# Side-chain replacements in a nanobody directed at a maltose O-acetyltransferase domain

The target is a maltose O-acetyltransferase domain protein from Lactobacillaceae.

Target sequence: MTILNNVLIGMEKRGKRAGIPLIGSKVHIASGAVIVGKVKIGNNVLIAANSFVNFDVPDNSIVIGNKIIKNDKATDSYI

Starting nanobody, numbered sequentially rather than by an antibody scheme: EVQLVESGGGVVQPGGSLRLSCVASRIGYRFRLMAWYRQTPGNQRDWLATILKDGDAYYADSVKGRFTVSRDNAKNTVYLQMNSLRPEDTALYYCRDELTAYWGQGTLVTVSS

Modelled complex:
Amino acid sequence: MTILNNVLIGMEKRGKRAGIPLIGSKVHIASGAVIVGKVKIGNNVLIAANSFVNFDVPDNSIVIGNKIIKNDKATDSYI
Amino acid sequence: EVQLVESGGGVVQPGGSLRLSCVASRIGYRFRLMAWYRQTPGNQRDWLATILKDGDAYYADSVKGRFTVSRDNAKNTVYLQMNSLRPEDTALYYCRDELTAYWGQGTLVTVSS
Repeated sequence: MTILNNVLIGMEKRGKRAGIPLIGSKVHIASGAVIVGKVKIGNNVLIAANSFVNFDVPDNSIVIGNKIIKNDKATDSYI
Repeated sequence: EVQLVESGGGVVQPGGSLRLSCVASRIGYRFRLMAWYRQTPGNQRDWLATILKDGDAYYADSVKGRFTVSRDNAKNTVYLQMNSLRPEDTALYYCRDELTAYWGQGTLVTVSS
């Protein structure tokens, strides 16, 4: 897992997403991204800069803002 | 610091085409995960397209089939080919590095009869 500057990974206190994030393998989180609550981040996931993630992200995904793009090479583009 | 510089904007009639370019100001800066956005006055910037390091590309529904993002790694340049332009495509167009959050200054595209 790679985390860039100003990333926030945090708890939600209330609602259906109460809890902390669960983060899989090969996850890269770019600058300023926020991941909050009881969400599952799968394997091979790239979270783009300044994304706000309060939803589950399936394996093999790129998150841009609040959008999910499926991609088998998601973390390869990071390098 | 790195600046992204967009160019290629201008005035075009409906149904016309333009090609935008995005370059980095710093020699040796590598584009990895790059995207195009656009903004109309008073609104947030809308995502249009993303291109991966290997050239795979993804598009917003509003532009799919009309816009094509591409890259030339030898010139360290990302392009947006815009075809079948409509008046609602009038906006300030930005490129963005989706890993570092760097923005360009924008290039204006005006589509009018």

All structures and effects of sequence changes described here are inferred from computational predictions, not measured.

1. The first variant makes Asp54→Glu and Glu98→Asp in the starting nanobody, the initial parent sequence. In CDR2, Asp54 forms a salt bridge with target Lys73; in CDR3, Glu98 hydrogen-bonds to target Ala49, backbone to backbone. The pair is predicted to be neutral, and the parent stands. Asp98 keeps the backbone bond, while Glu54 loses the bridge and only grazes target Ser77. New contacts from binder Arg32 to the target's Lys73 backbone and from binder Leu33 to target Ala48 may compensate.

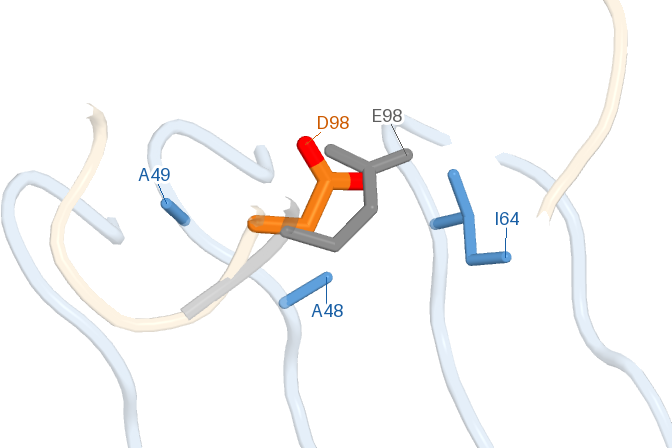
Glu98→Asp beside target Ala48, Ala49 and Ile64, with the old side chain gray, the new one orange and target residues blue. The close-ups each come from a single predicted structure, whose polar contacts are dashed; a bond that most other predictions lack is treated as absent in the text.

2. Arg30→Tyr alters a CDR1 residue that has no consistent contact with the target. Affinity is expected to stay about the same, and the replacement is not kept. Tyr30 is likewise unengaged, which probably explains the indifference, although framework Trp47 loses contact with target Ile69.

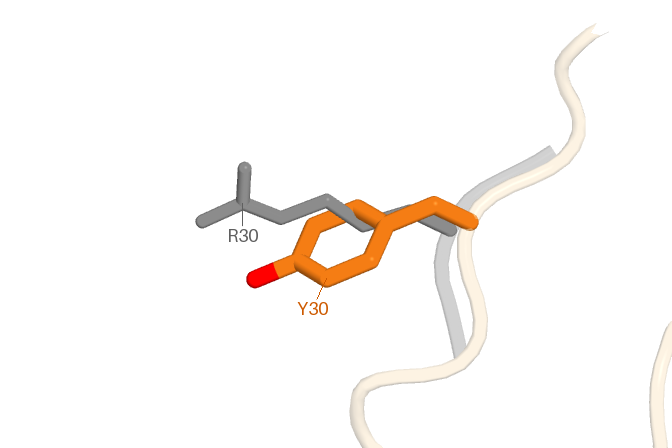
Arg30→Tyr, with no target residue near enough to be drawn.

3. Glu98→Gln and Leu99→Pro change adjacent CDR3 residues, the first bonded to the target's Ala49 backbone, the second resting against target Leu46 and Tyr78. The variant is predicted to destabilize the complex and is discarded. No reliable binding arrangement emerges. Proline restricts the backbone and may distort this segment, but its effect cannot be separated from that of Gln98.

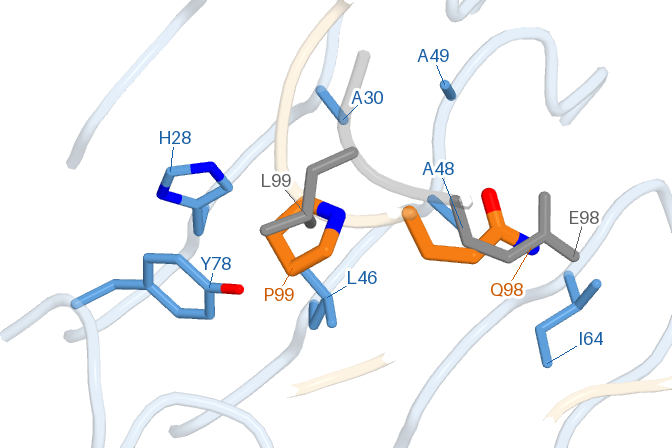
Leu99→Pro and Glu98→Gln near target Leu46, Ala48, Ala49 and Tyr78.

4. Tyr58→Asn is combined with Thr100→His. Tyr58, in CDR2, lies against target Ile69 and hydrogen-bonds to target Asn71; Thr100, in CDR3, brushes target Ala49. The result is a predicted gain, and both enter the parent sequence. Asn58 preserves the tyrosine's contacts, while His100 lightly touches target Leu4, Ser31 and Ala49. Binder Leu52 moves from target Ile62 to Lys73, and binder Lys53 and Asp56 gain hydrogen bonds to target Ser77 and Asn71, respectively. Binder Trp47 and Arg96 lose target Lys67 and Asn50. A better-seated CDR2 may account for the gain, though neither replacement is isolated.

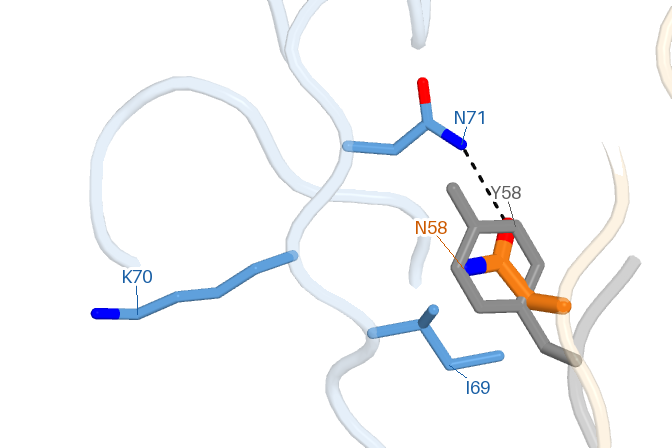
Tyr58→Asn beside target Ile69, Lys70 and Asn71.

5. Leu33→Val shortens a CDR1 side chain that sits against target Leu46. This is expected to enhance affinity and is carried forward. Val33 retains Leu46 and also meets target Ser77, suggesting that a compact hydrophobic group lets the loop settle closer.

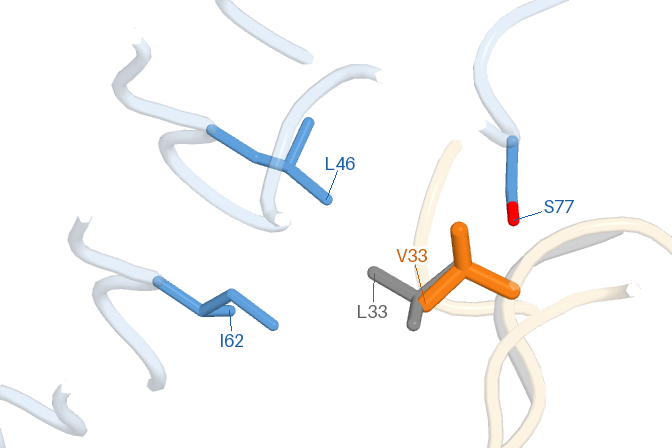
Leu33→Val near target Leu46, Ile62 and Ser77.

6. Asp54→Asn and Arg96→Asn each remove a charge. Asp54 pairs with target Lys73, and Arg96, in CDR3, now lies against target Ala49 and hydrogen-bonds to its backbone. The variant is inferior by the score, so the parent remains. Asn54 only skims target Lys73, Asp76 and Ser77, and Asn96 has no stable partner. Binder Arg32 and Lys53 lose hydrogen bonds to the target backbone, and Leu99 leaves target Leu46. Neutralizing position 54 is a plausible cause, but either replacement could contribute.

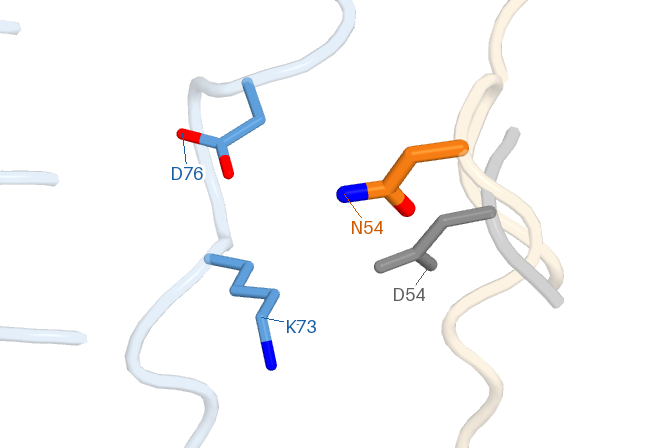
Asp54→Asn beside target Lys73 and Asp76.

7. Asp56→Thr accompanies Arg96→Leu. In CDR2, Asp56 hydrogen-bonds to target Asn71 and lies against Lys73, while Arg96 engages target Ala49. A large predicted loss follows, and neither is retained. Thr56 scarcely reaches its partners and Leu96 makes no lasting contact. Binder Leu99 loses target Leu46, although Leu52 regains target Ile62. Threonine may be a poor substitute for a carboxylate near asparagine and lysine, though Leu96 may share responsibility.

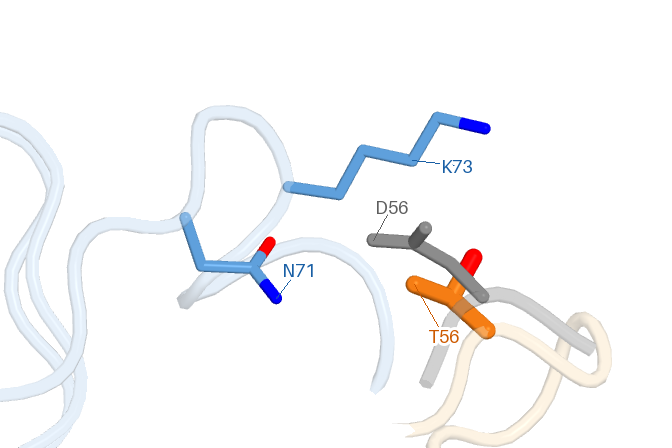
Asp56→Thr beside target Asn71 and Lys73.

8. Arg30→Tyr returns, this time with Leu99→Tyr. Arg30 is still unengaged; Leu99 contacts target Leu46 and Tyr78 and now hydrogen-bonds through its backbone to target Ser31. The pair is predicted to stabilize the complex and joins the parent sequence. Tyr99 keeps those interactions, extends to target Leu4 and His28, and hydrogen-bonds to the histidine. Binder Val33 gains packing and a hydrogen bond with target Tyr78, while Arg32 and Lys53 give up contacts at target Tyr78 and Ile79. Since Tyr30 makes no steady contact and was neutral earlier, the likelier cause is Tyr99 filling a largely hydrophobic site with a polar edge.

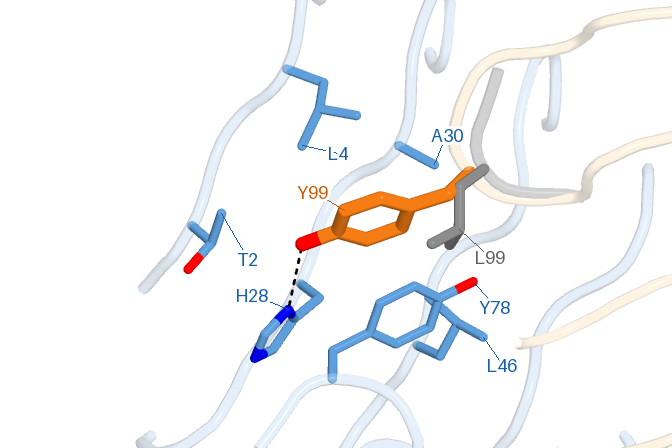
Leu99→Tyr among target Leu4, His28, Leu46 and Tyr78.

9. Asp54→Met puts an uncharged side chain in place of the partner of target Lys73. It is predicted to be strongly deleterious and is dropped. Met54 merely grazes target Ser77, and binder Val33, Arg96 and Tyr99 lose interactions with target Tyr78, Ala49 and His28, respectively. Because glutamate was tolerated in the first variant without a salt bridge, negative charge here may matter more than the exact pairing.

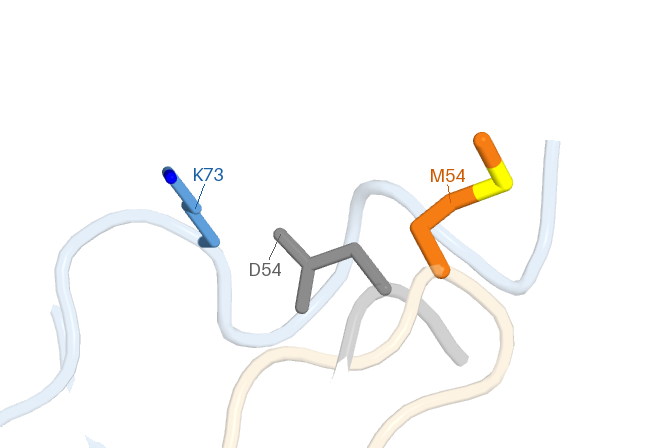
Asp54→Met beside target Lys73.

10. Asp56→Glu lengthens the residue bonded to target Asn71, and Tyr99→Ala removes the ring lying among target Leu4, His28, Leu46 and Tyr78. Together they are expected to reduce affinity sharply, and the parent is kept. Glu56 holds Asn71 and adds a salt bridge to target Lys73. Ala99 keeps the backbone bonds to target Ser31 but packs only against Tyr78. The vacated site probably costs more than the new bridge returns.

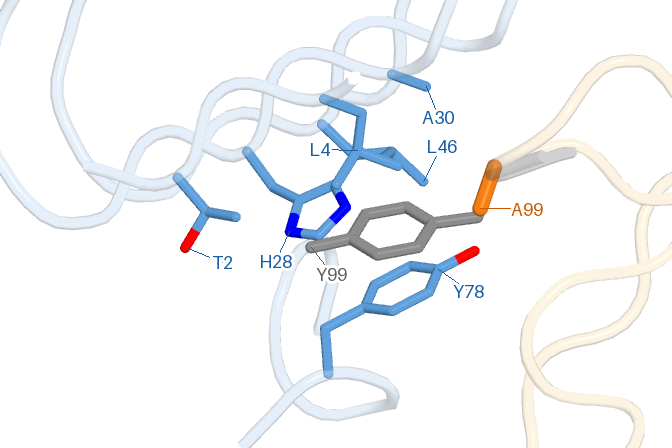
Tyr99→Ala among target Leu4, His28, Leu46 and Tyr78.

11. Thr50→Leu enlarges a CDR2 residue touching target Ile64, while Tyr99→Phe removes the hydroxyl from the residue bonded to target His28. The outcome is a predicted loss, and both are set aside. Leu50 adds target Ile62, and Phe99 keeps the tyrosine's contacts except those with His28. Binder Val33 loses target Tyr78, and Asp56 its bond to target Asn71. The hydroxyl may be valuable, or the bulkier Leu50 may displace its neighbors.

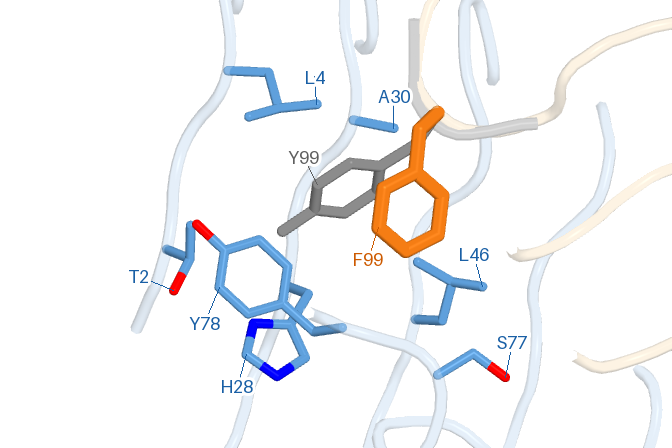
Tyr99→Phe among target Leu4, His28, Leu46 and Tyr78.

12. Arg32→Asn is paired with Asn58→Gln. Arg32, in CDR1, rests against target Ser77 and Tyr78 and hydrogen-bonds to the Ser77 backbone; Asn58 engages target Ile69 and Asn71. This variant is markedly inferior by the score and is not adopted. The model cannot place the nanobody with confidence, so contacts offer no explanation and neither replacement can be singled out.

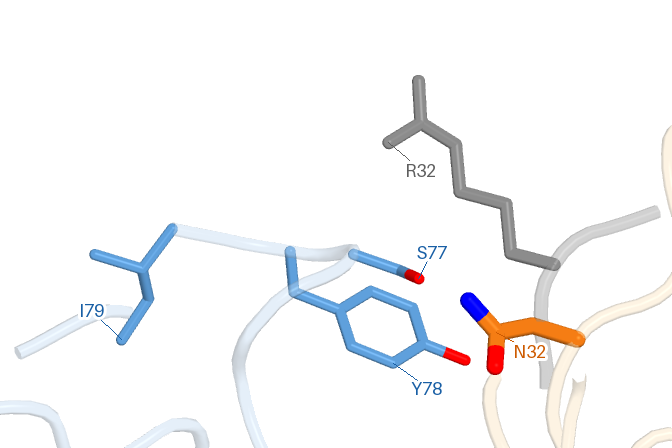
Arg32→Asn near target Ser77, Tyr78 and Ile79.

13. Leu52→Val shortens the CDR2 side chain lying against target Lys73. It is predicted to destabilize the complex considerably, and leucine stays. Val52 makes only glancing contact with target Ile62, Asn71, Lys73 and Ser77. Binder Asp56 loses its bond to Asn71, although Asn58 gains one to the target's Lys70 backbone. Leucine's reach appears necessary to pack against the lysine and support the loop.

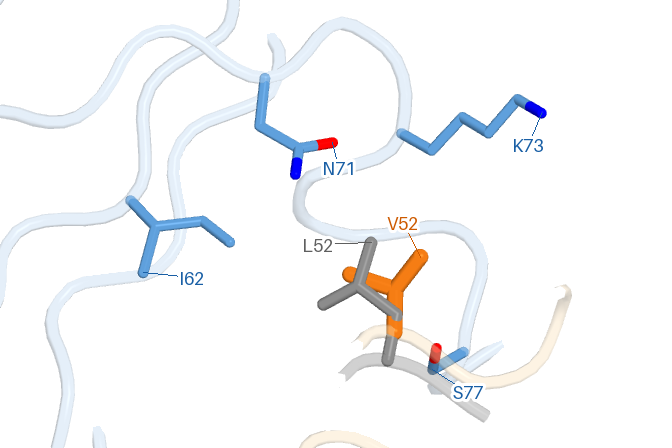
Leu52→Val among target Ile62, Asn71, Lys73 and Ser77.

14. Asp54→Ser and Glu98→Asp alter, respectively, the partner of target Lys73 and a residue contacting target Ala48 and Ala49. Affinity is expected to fall steeply, leaving the parent unchanged. Asp98 preserves its contacts, but Ser54 trades the salt bridge for a backbone hydrogen bond with target Ser77. Binder Lys53, Arg96 and Tyr99 lose interactions with target Ser77, Ala49 and His28, while Leu52 gains target Ile62. As Asp98 was tolerated earlier, the missing charge at 54 is the likelier cause.

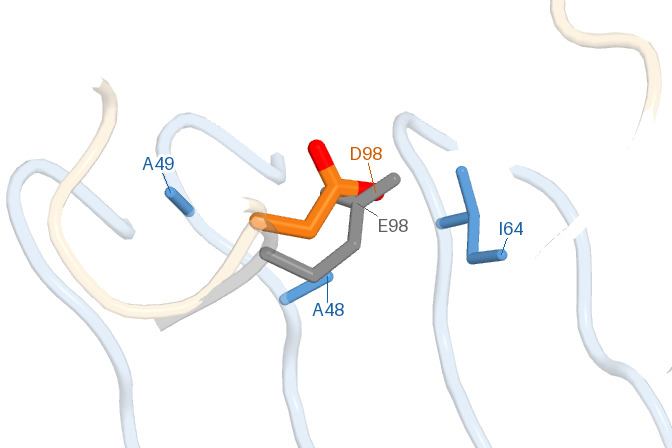
Glu98→Asp beside target Ala48, Ala49 and Ile64.

15. Arg32→Ile places a branched hydrocarbon where arginine contacts target Ser77 and Tyr78. The predicted loss is large, and the replacement is rejected. Ile32 keeps Tyr78 but cannot supply the side-chain hydrogen bond to Ser77, and binder Val33 loses its own bond to Tyr78. This target loop is probably left with too little polar support.

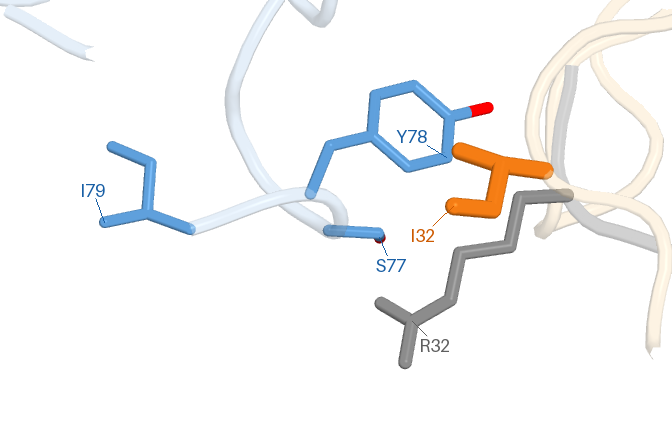
Arg32→Ile near target Ser77, Tyr78 and Ile79.

16. Arg32→Gly and Arg96→Met remove the arginines that engage target Ser77 and Tyr78 on one side and target Ala49 on the other. The combination is predicted to be beneficial and becomes the parent sequence. Gly32 only brushes Tyr78, and Met96 lightly touches target Ala49 and Asn50. Binder Tyr30, previously idle, now packs against Ser77 and Tyr78 and hydrogen-bonds to the Ser77 backbone. Glycine may give it room to assume the arginine's role, as isoleucine did not, although the contribution of Met96 is unresolved.

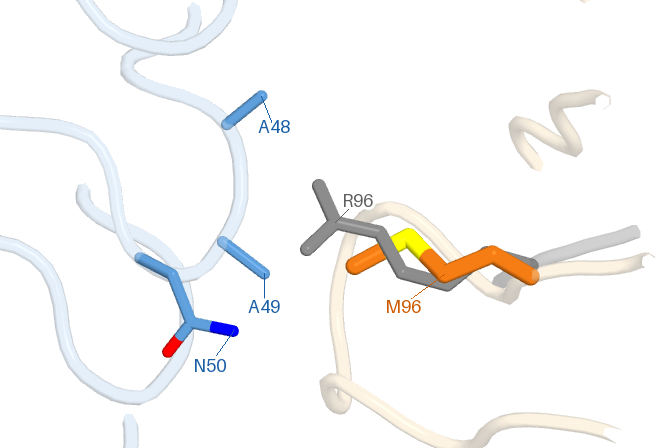
Arg96→Met beside target Ala48, Ala49 and Asn50.

This last variant is the best overall, with a confidently modelled interface and a large predicted gain over the start. It carries Arg30→Tyr, Arg32→Gly, Leu33→Val, Tyr58→Asn, Arg96→Met, Leu99→Tyr and Thr100→His.

Final sequence: EVQLVESGGGVVQPGGSLRLSCVASRIGYYFGVMAWYRQTPGNQRDWLATILKDGDANYADSVKGRFTVSRDNAKNTVYLQMNSLRPEDTALYYCMDEYHAYWGQGTLVTVSS

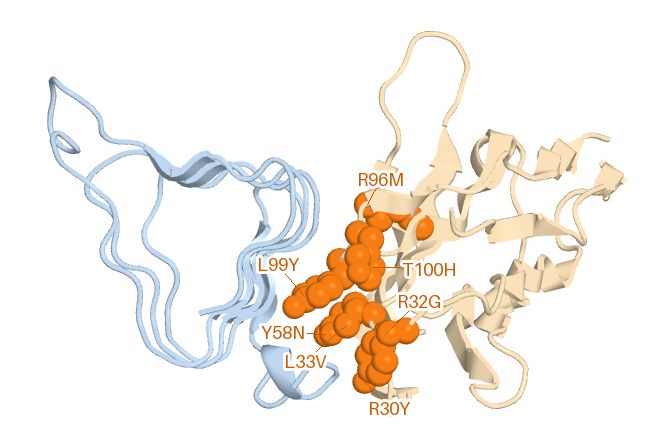
The final complex, with the target pale blue, the binder pale orange and side chains that differ from the start as orange spheres.

Against this target, the predictions favor tyrosine at binder position 99, filling the site formed by target Leu4, His28, Leu46 and Tyr78, with the backbone of positions 98 and 99 bonded to target Ala49 and Ser31. They also favor compact valine at 33 and a hydrogen-bond donor for the target's Ser77 backbone, supplied by Arg32 or by Tyr30 in the presence of Gly32.

Around target Lys73 and Asn71, the preferred binder residues are leucine at 52, acidic side chains at 54 and 56, and asparagine at 58. Binder Trp47 and Thr50 cover target Ile64, with Trp47 also reaching Ile69. The predictions argue against an uncharged residue at 54, valine at 52 and isoleucine at 32 and, on the weaker evidence of paired replacements, against threonine at 56 and proline, alanine or phenylalanine at 99.